# Fitting a minibinder to a Zn-ribbon OB-fold protein

The binder covered an exposed strand edge of the target and a neighbouring patch of aromatic, methionine, proline and leucine side chains, bordered by charged residues. The target was a Zn-ribbon domain-containing OB-fold protein from an unclassified Candidatus Bathyarchaeota, possibly just one domain of it.

Target sequence: MKQPGPEKVLKEEKIDEEYWKNWEREGGWRPVGWKIVEMNDGPTLNDLKSEHFMIVHRPHANFYHHSYGKVSKFFMGLLEGTLYGTKCPKCGLVYCPPRAHCYNPKCKLQETVWIELPKKGEVYSYTVMAIAWPSMAHLQPLVGAMVRIEGTNTCLPMTMRNVDPEKVNIGLKVNIHIEKKPKGDLLDVYATPAEEPKPPKRTPEELKRFKEDMEKTRAWVKKTFGTK

Starting binder: HDDFFDELDDFFDDFMDNHPHFNNDTMKEFAEELEDFMNDFFEEHGEDFNFKFYESPFNEDVDMKEQMEFFMMWMHQLFHHHFHHH

A model of the two together, with the target as the first chain:
Amino acid sequence: MKQPGPEKVLKEEKIDEEYWKNWEREGGWRPVGWKIVEMNDGPTLNDLKSEHFMIVHRPHANFYHHSYGKVSKFFMGLLEGTLYGTKCPKCGLVYCPPRAHCYNPKCKLQETVWIELPKKGEVYSYTVMAIAWPSMAHLQPLVGAMVRIEGTNTCLPMTMRNVDPEKVNIGLKVNIHIEKKPKGDLLDVYATPAEEPKPPKRTPEELKRFKEDMEKTRAWVKKTFGTK
Amino acid sequence: HDDFFDELDDFFDDFMDNHPHFNNDTMKEFAEELEDFMNDFFEEHGEDFNFKFYESPFNEDVDMKEQMEFFMMWMHQLFHHHFHHH
């Protein structure tokens, strides 16, 4: 039976009280603060290797605190401007999102190791959407993408910027960016095109539907946030 | 109100419970069901919303669980379950 060891705070960003006071207008459920703690996974500090965990503080009607658990190092990396993943030393599969143990059955749950990843990738899938929240008004129409980071076997979700939604295509090469003042969540990460986007091939029917959808999205954004 | 995020969590939990093994076919089904969920939810609430998931298969050599969990985390952060402006 395990019980948590004592928590030691190594680093923290104090709760941004002005953001929290205005969270409904300023950006919703993004972290308003965080701490990095060292904890042992056992009955005493002498029994176990310490682990570092990132705990984030999110605004809510009640104040919400949660740990990123075993993926904490990924988010700690974002605070430092570093993109981390994990690699199986047996088969070489590289994971981002990180995975503690290798998925390949032949590796029999081989423990992975943390590695730094390049900030380059390609669009593996994407979506275009309109969202009625004021904190997201500047991103609309929003392009979200599952991005395969160069050298990995997996995809990481992120927003895209500086891209025409009509020109996003599967396989588009992207540069990956981490915000200079990260909040400690996935919205710290975004992608921009690293090459000139080529419109995907569409049937005439698909093209018509796509253009109608984009026109509706743009009209809705203008009506909701930008009417004059 | 929290209906969207509660229903999104229920959708995800139901999908994960019904698909113990993740592969490209499972991911295609997830994308189709998510698209239906998103569009149906916002239609039922009288909102003009268009959600289309343009996709290719994920890598078959990797368990999709972590990717799905991060995708859901990302969705929550984008849509956050306690902030309603519609």

The 86-residue minibinder met this surface with a strand, a loop and its third helix. Each trial made one edit to the parent, meaning the best design so far. All structures and binding effects here came from prediction, not laboratory measurement.

## Trial 1: N50D

In the predictions, N50D appeared neutral for binding, and the parent stayed. Asn50, in the binder's strand, had only grazed the target. Aspartate put a negative charge near target Asp213, while binder Phe58 gained a backbone hydrogen bond to target Tyr124. The two effects may have cancelled, or both may have been small.

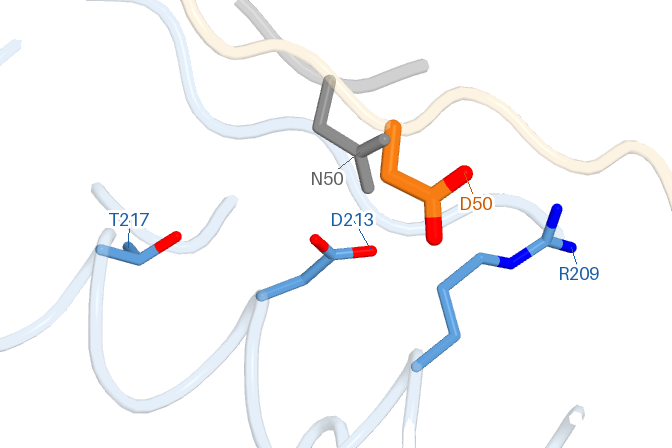
N50D, with the old side chain in gray, the new one in orange, and target Arg209, Asp213 and Thr217 in blue. The close-ups each come from a single predicted structure, whose polar contacts are dashed; the text goes by what most predictions agree on, which may be fewer bonds.

## Trial 2: F71T

Judged against the parent, F71T diminished predicted binding and was dropped. Both side chains at this helix position merely brushed target Met146 and Pro157. Elsewhere, binder Gln67 gained packing, but the losses included binder Phe58's contact with target Met146 and binder Asp63's salt bridge to target Arg99. Threonine, smaller and less comfortable in a helix, may have supported the surrounding interface less well.

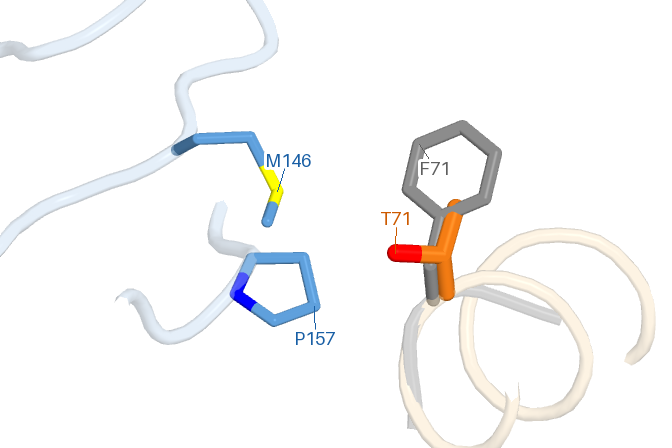
F71T beside target Met146 and Pro157.

## Trial 3: E55V

The E55V variant was predicted to bind better and became the parent. Glu55, in the binder's strand, had hardly reached the target, whereas valine packed against target Thr127. Binder His81 also picked up target Gly27, Arg30 and Leu187, although binder Lys52 lost a backbone hydrogen bond to target Thr127. Valine's branched, nonpolar side chain favors strands, which plausibly helped seat this segment.

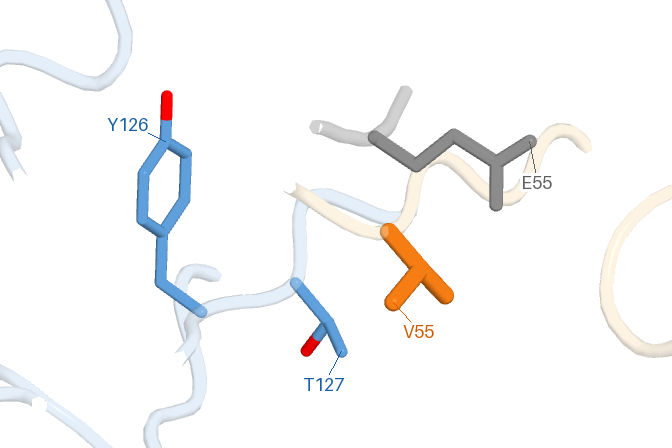
E55V near target Tyr126 and Thr127, with the old binder laid onto the new pose.

## Trial 4: Q77M

Variant Q77M was modelled as strongly affinity-lowering and was discarded. Gln77, in the binder's helix, had hydrogen-bonded to the backbone of target Leu186. Methionine lay against target Asp185 and Leu187 but lacked the amide to make that bond. Packing alone apparently could not replace this polar anchor.

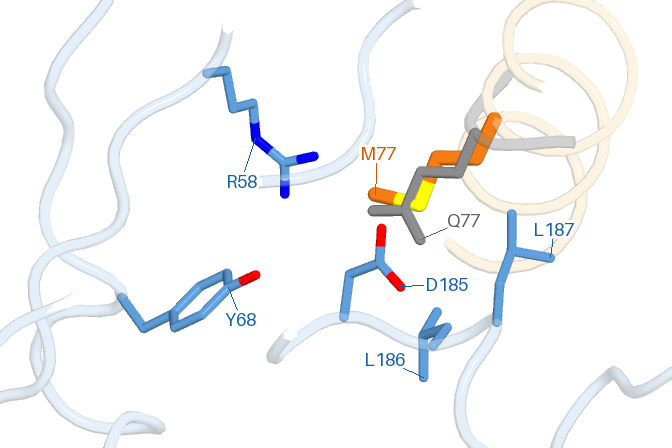
Q77M among target Arg58, Tyr68, Asp185, Leu186 and Leu187.

## Trial 5: F83W

The F83W variant showed poorer predicted binding and was not kept. Near the end of the binder's helix, either ring rested on target Trp133, but with tryptophan, binder His82 lost contact with target Ser135. The larger ring found no new partner and may have disturbed its neighbour.

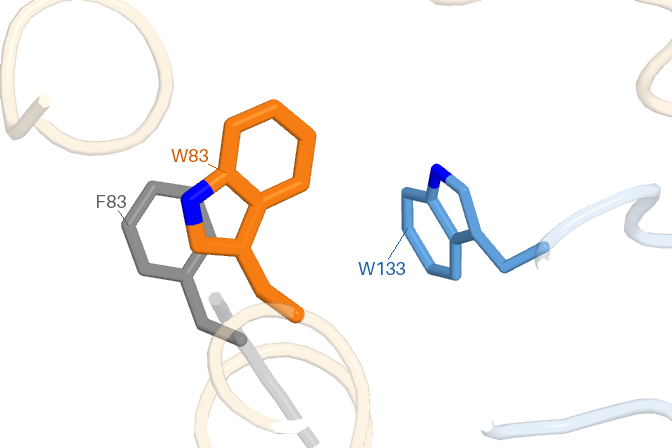
F83W beside target Trp133.

## Trial 6: W74M

As modelled, W74M appeared to compromise binding, so tryptophan stayed. From the binder's helix, Trp74 had spanned target Met129, Gly144, Pro157, Met158 and Leu186. Of these, methionine reached only Pro157 and Met158, and binder Gln77 lost its hydrogen bond to the target backbone. The broad, rigid ring probably both covered this nonpolar patch and positioned the helix.

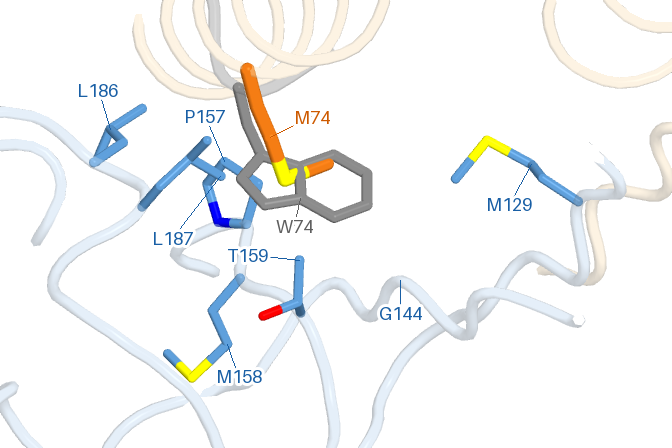
W74M with target Met129, Gly144, Pro157, Met158 and Leu186.

## Trial 7: Q77R

Compared with the parent, Q77R greatly diminished predicted binding and was rejected. Arginine touched target Trp29 and Leu187, but gave up the hydrogen bond to target Leu186 and brought positive charge close to target Arg58. Repulsion may have contributed, though the missing bond was the likelier common cause, since uncharged methionine had also fared far worse than glutamine.

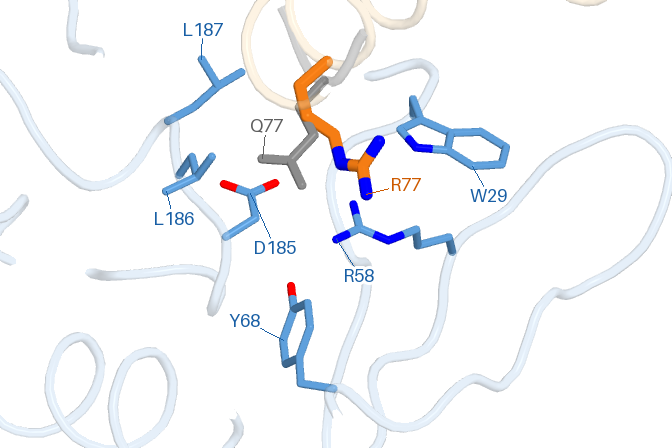
Q77R among target Trp29, Arg58, Asp185, Leu186 and Leu187.

## Trial 8: F79Y

The F79Y variant was predicted to bind far worse and was set aside. Phe79, in the binder's helix, had nestled against target Met129, Ile131 and Trp133. Tyrosine lost the last of these, and binder Leu78 and His82 came away from target Met129 and Ser135, respectively. Tyrosine added only a hydroxyl, suggesting that this nonpolar site tolerated its polarity or bulk poorly.

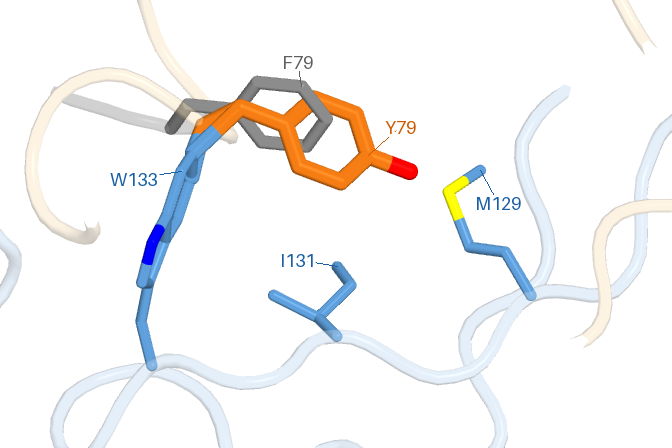
F79Y beside target Met129, Ile131 and Trp133.

## Trial 9: F51W

Variant F51W was computed to be affinity-lowering and was not carried forward. Phe51, in the binder's strand, had lain on target Met129 and Ile131, while tryptophan lay on target Thr127 and Met129. Neighbouring binder residues gained contacts, but binder His82 lost target Ser135. The bulkier ring may have shifted the strand, though the contacts did not clearly explain the result.

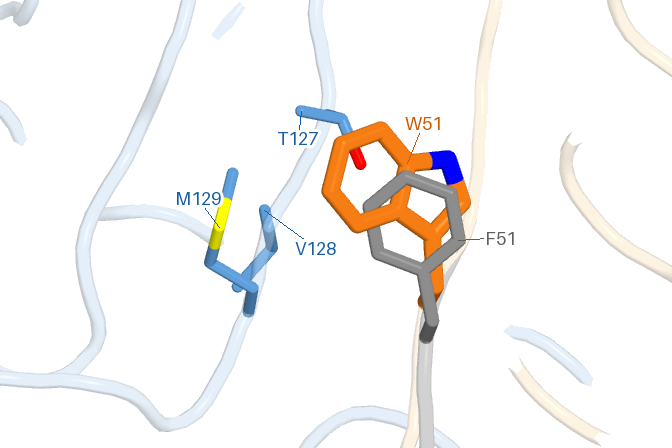
F51W near target Thr127, Val128 and Met129, with the old binder laid onto the new pose.

## Trial 10: Y54N

The Y54N variant showed poorer modelled binding, leaving the parent in place. Tyr54, in the binder's strand, had packed against target Tyr126, Val128 and Phe210, pairing its backbone with that of Val128. Asparagine both paired with and packed against target Tyr126 alone. A small polar residue with little preference for strands was probably a poor match for these largely nonpolar neighbours.

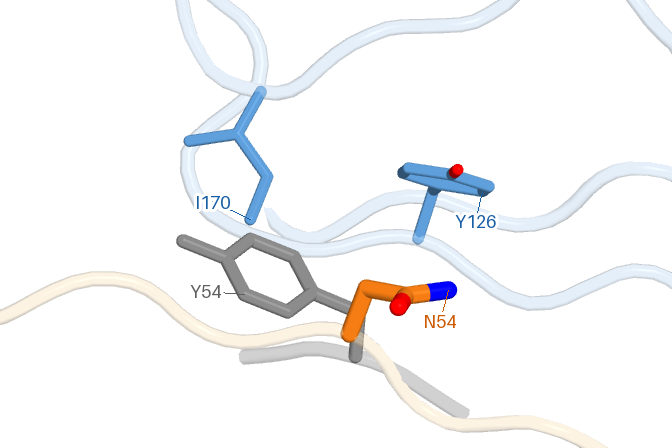
Y54N near target Tyr126 and Ile170, with the old binder laid onto the new pose.

## Trial 11: F83H

In the predictions, F83H appeared to weaken binding and was dropped. Binder Phe83 had leaned on target Trp133, whereas the more polar histidine held no consistent contact. Together with F83W, this suggested a preference for a nonpolar ring of moderate size.

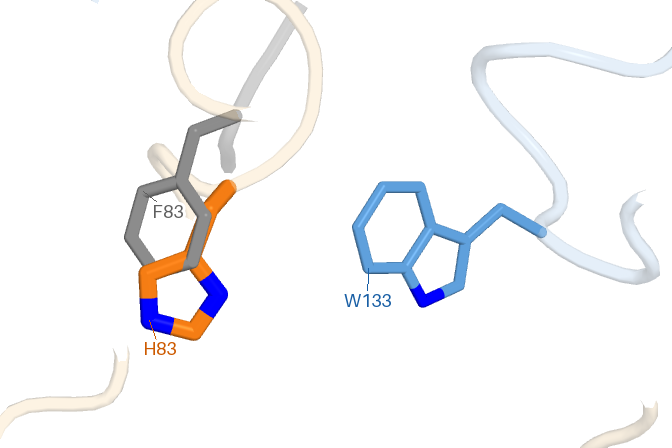
F83H beside target Trp133.

## Trial 12: Y54V

Judged against the parent, Y54V improved predicted binding and was carried forward with E55V. Like asparagine, valine gave up target Val128 and Phe210 and paired its backbone with target Tyr126. Besides packing on that tyrosine, however, it also reached target Ile170. Losing the binder's aromatic ring was therefore tolerable, and valine's nonpolar contact and strand preference probably made the difference.

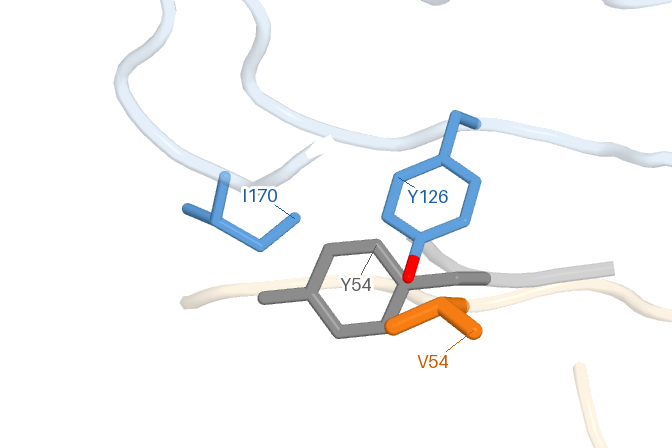
Y54V near target Tyr126 and Ile170, with the old binder laid onto the new pose.

## Trial 13: K52Q

The K52Q variant was predicted to bind far worse, so lysine stayed in the binder's strand. Glutamine preserved the backbone pairing with target Val128 and added a backbone hydrogen bond to target Thr127, so the contacts did not explain the drop. Losing a positive charge in the vicinity of target Asp213 was one possibility, although lysine had shown no salt bridge.

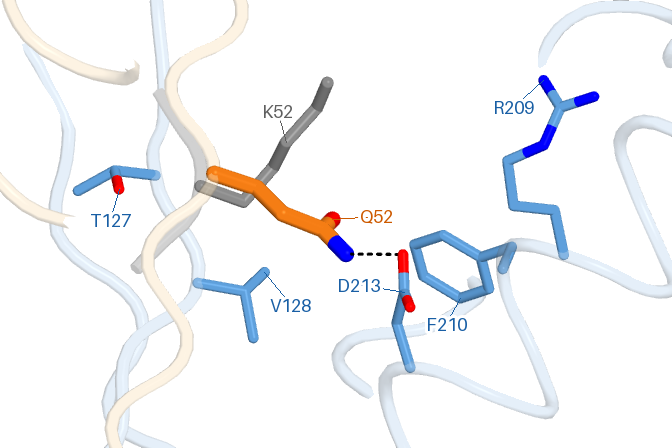
K52Q with target Thr127, Val128, Arg209, Phe210 and Asp213.

## Trial 14: P57F

Variant P57F was modelled as sharply affinity-lowering and was discarded. Pro57, in the loop after the binder's strand, had only skimmed target Tyr124. Phenylalanine paired its backbone with target Tyr126 and packed against target Tyr126, Ile170 and Pro200, while binder Leu78 lost target Met129. Proline's rigidity may have shaped the loop in a way that mattered more than these new contacts.

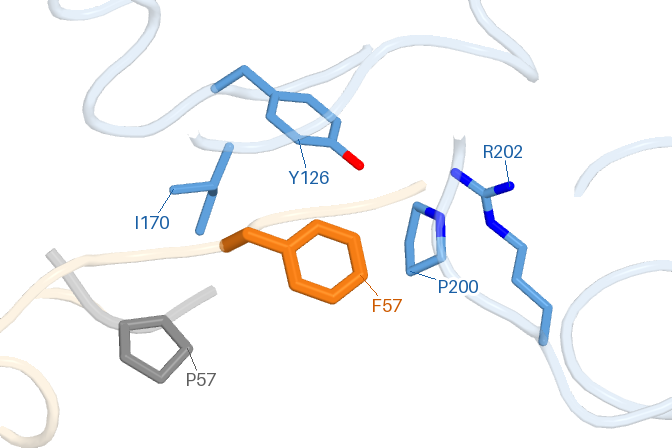
P57F near target Tyr126, Ile170, Pro200 and Arg202, with the old binder laid onto the new pose.

## Trial 15: F70W

The F70W variant showed better predicted binding and became the parent. From the binder's helix, both rings touched target Val71, Phe75, Pro97, Pro157 and Leu186. Tryptophan gave up target Phe74 and Leu156 and gained target Pro98. Aromatic faces pack well against proline, so the wider ring may have fitted this proline-lined pocket more closely.

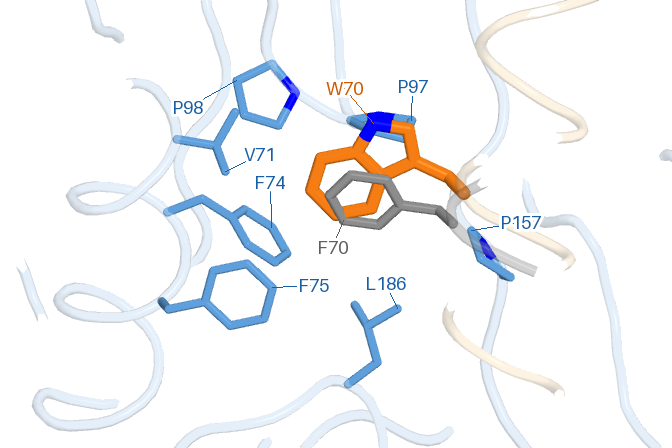
F70W among target Val71, Phe74, Phe75, Pro97, Pro98, Pro157 and Leu186.

## The design with Y54V, E55V and F70W

The best design of the series combined Y54V, E55V and F70W. It had a confidently modelled interface and was predicted to bind far better than the start.

Final binder: HDDFFDELDDFFDDFMDNHPHFNNDTMKEFAEELEDFMNDFFEEHGEDFNFKFVVSPFNEDVDMKEQMEWFMMWMHQLFHHHFHHH

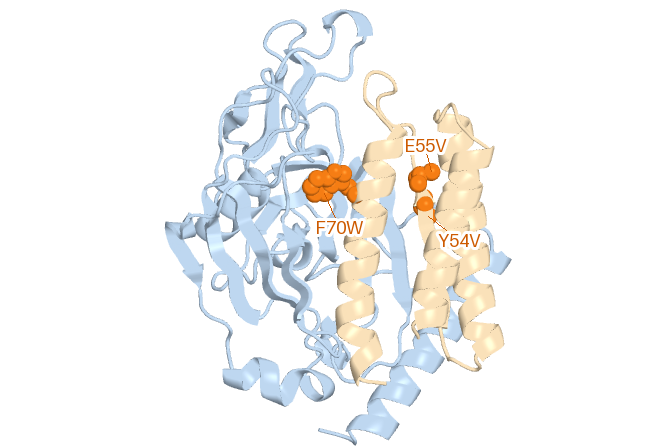
The whole final complex, with the target in pale blue, the binder in pale orange, and side chains that differ from the start as orange spheres.

## What this target wants from a binder

Along the target's edge from Tyr124 to Ala130, the predictions favored a backbone-paired binder strand with phenylalanine at 51, lysine at 52 and valines at 54 and 55, followed by proline at loop position 57.

On the binder's helix, they favored aromatics matched to each site: tryptophan at 70 and 74 for the nonpolar surface around target Pro157, phenylalanine at 79 and 83 beside target Trp133, and a supporting phenylalanine at 71. Among these, binder Gln77 supplied a hydrogen bond to the backbone of target Leu186.

The predictions argued against replacing that glutamine with methionine or arginine, enlarging the binder's rings at 51 or 83, shrinking the side chain at 74, or putting more polar residues at 54, 71, 79 or 83. They also favored leaving binder Lys52 and Pro57 alone, where edits that added contacts still brought much weaker predicted binding.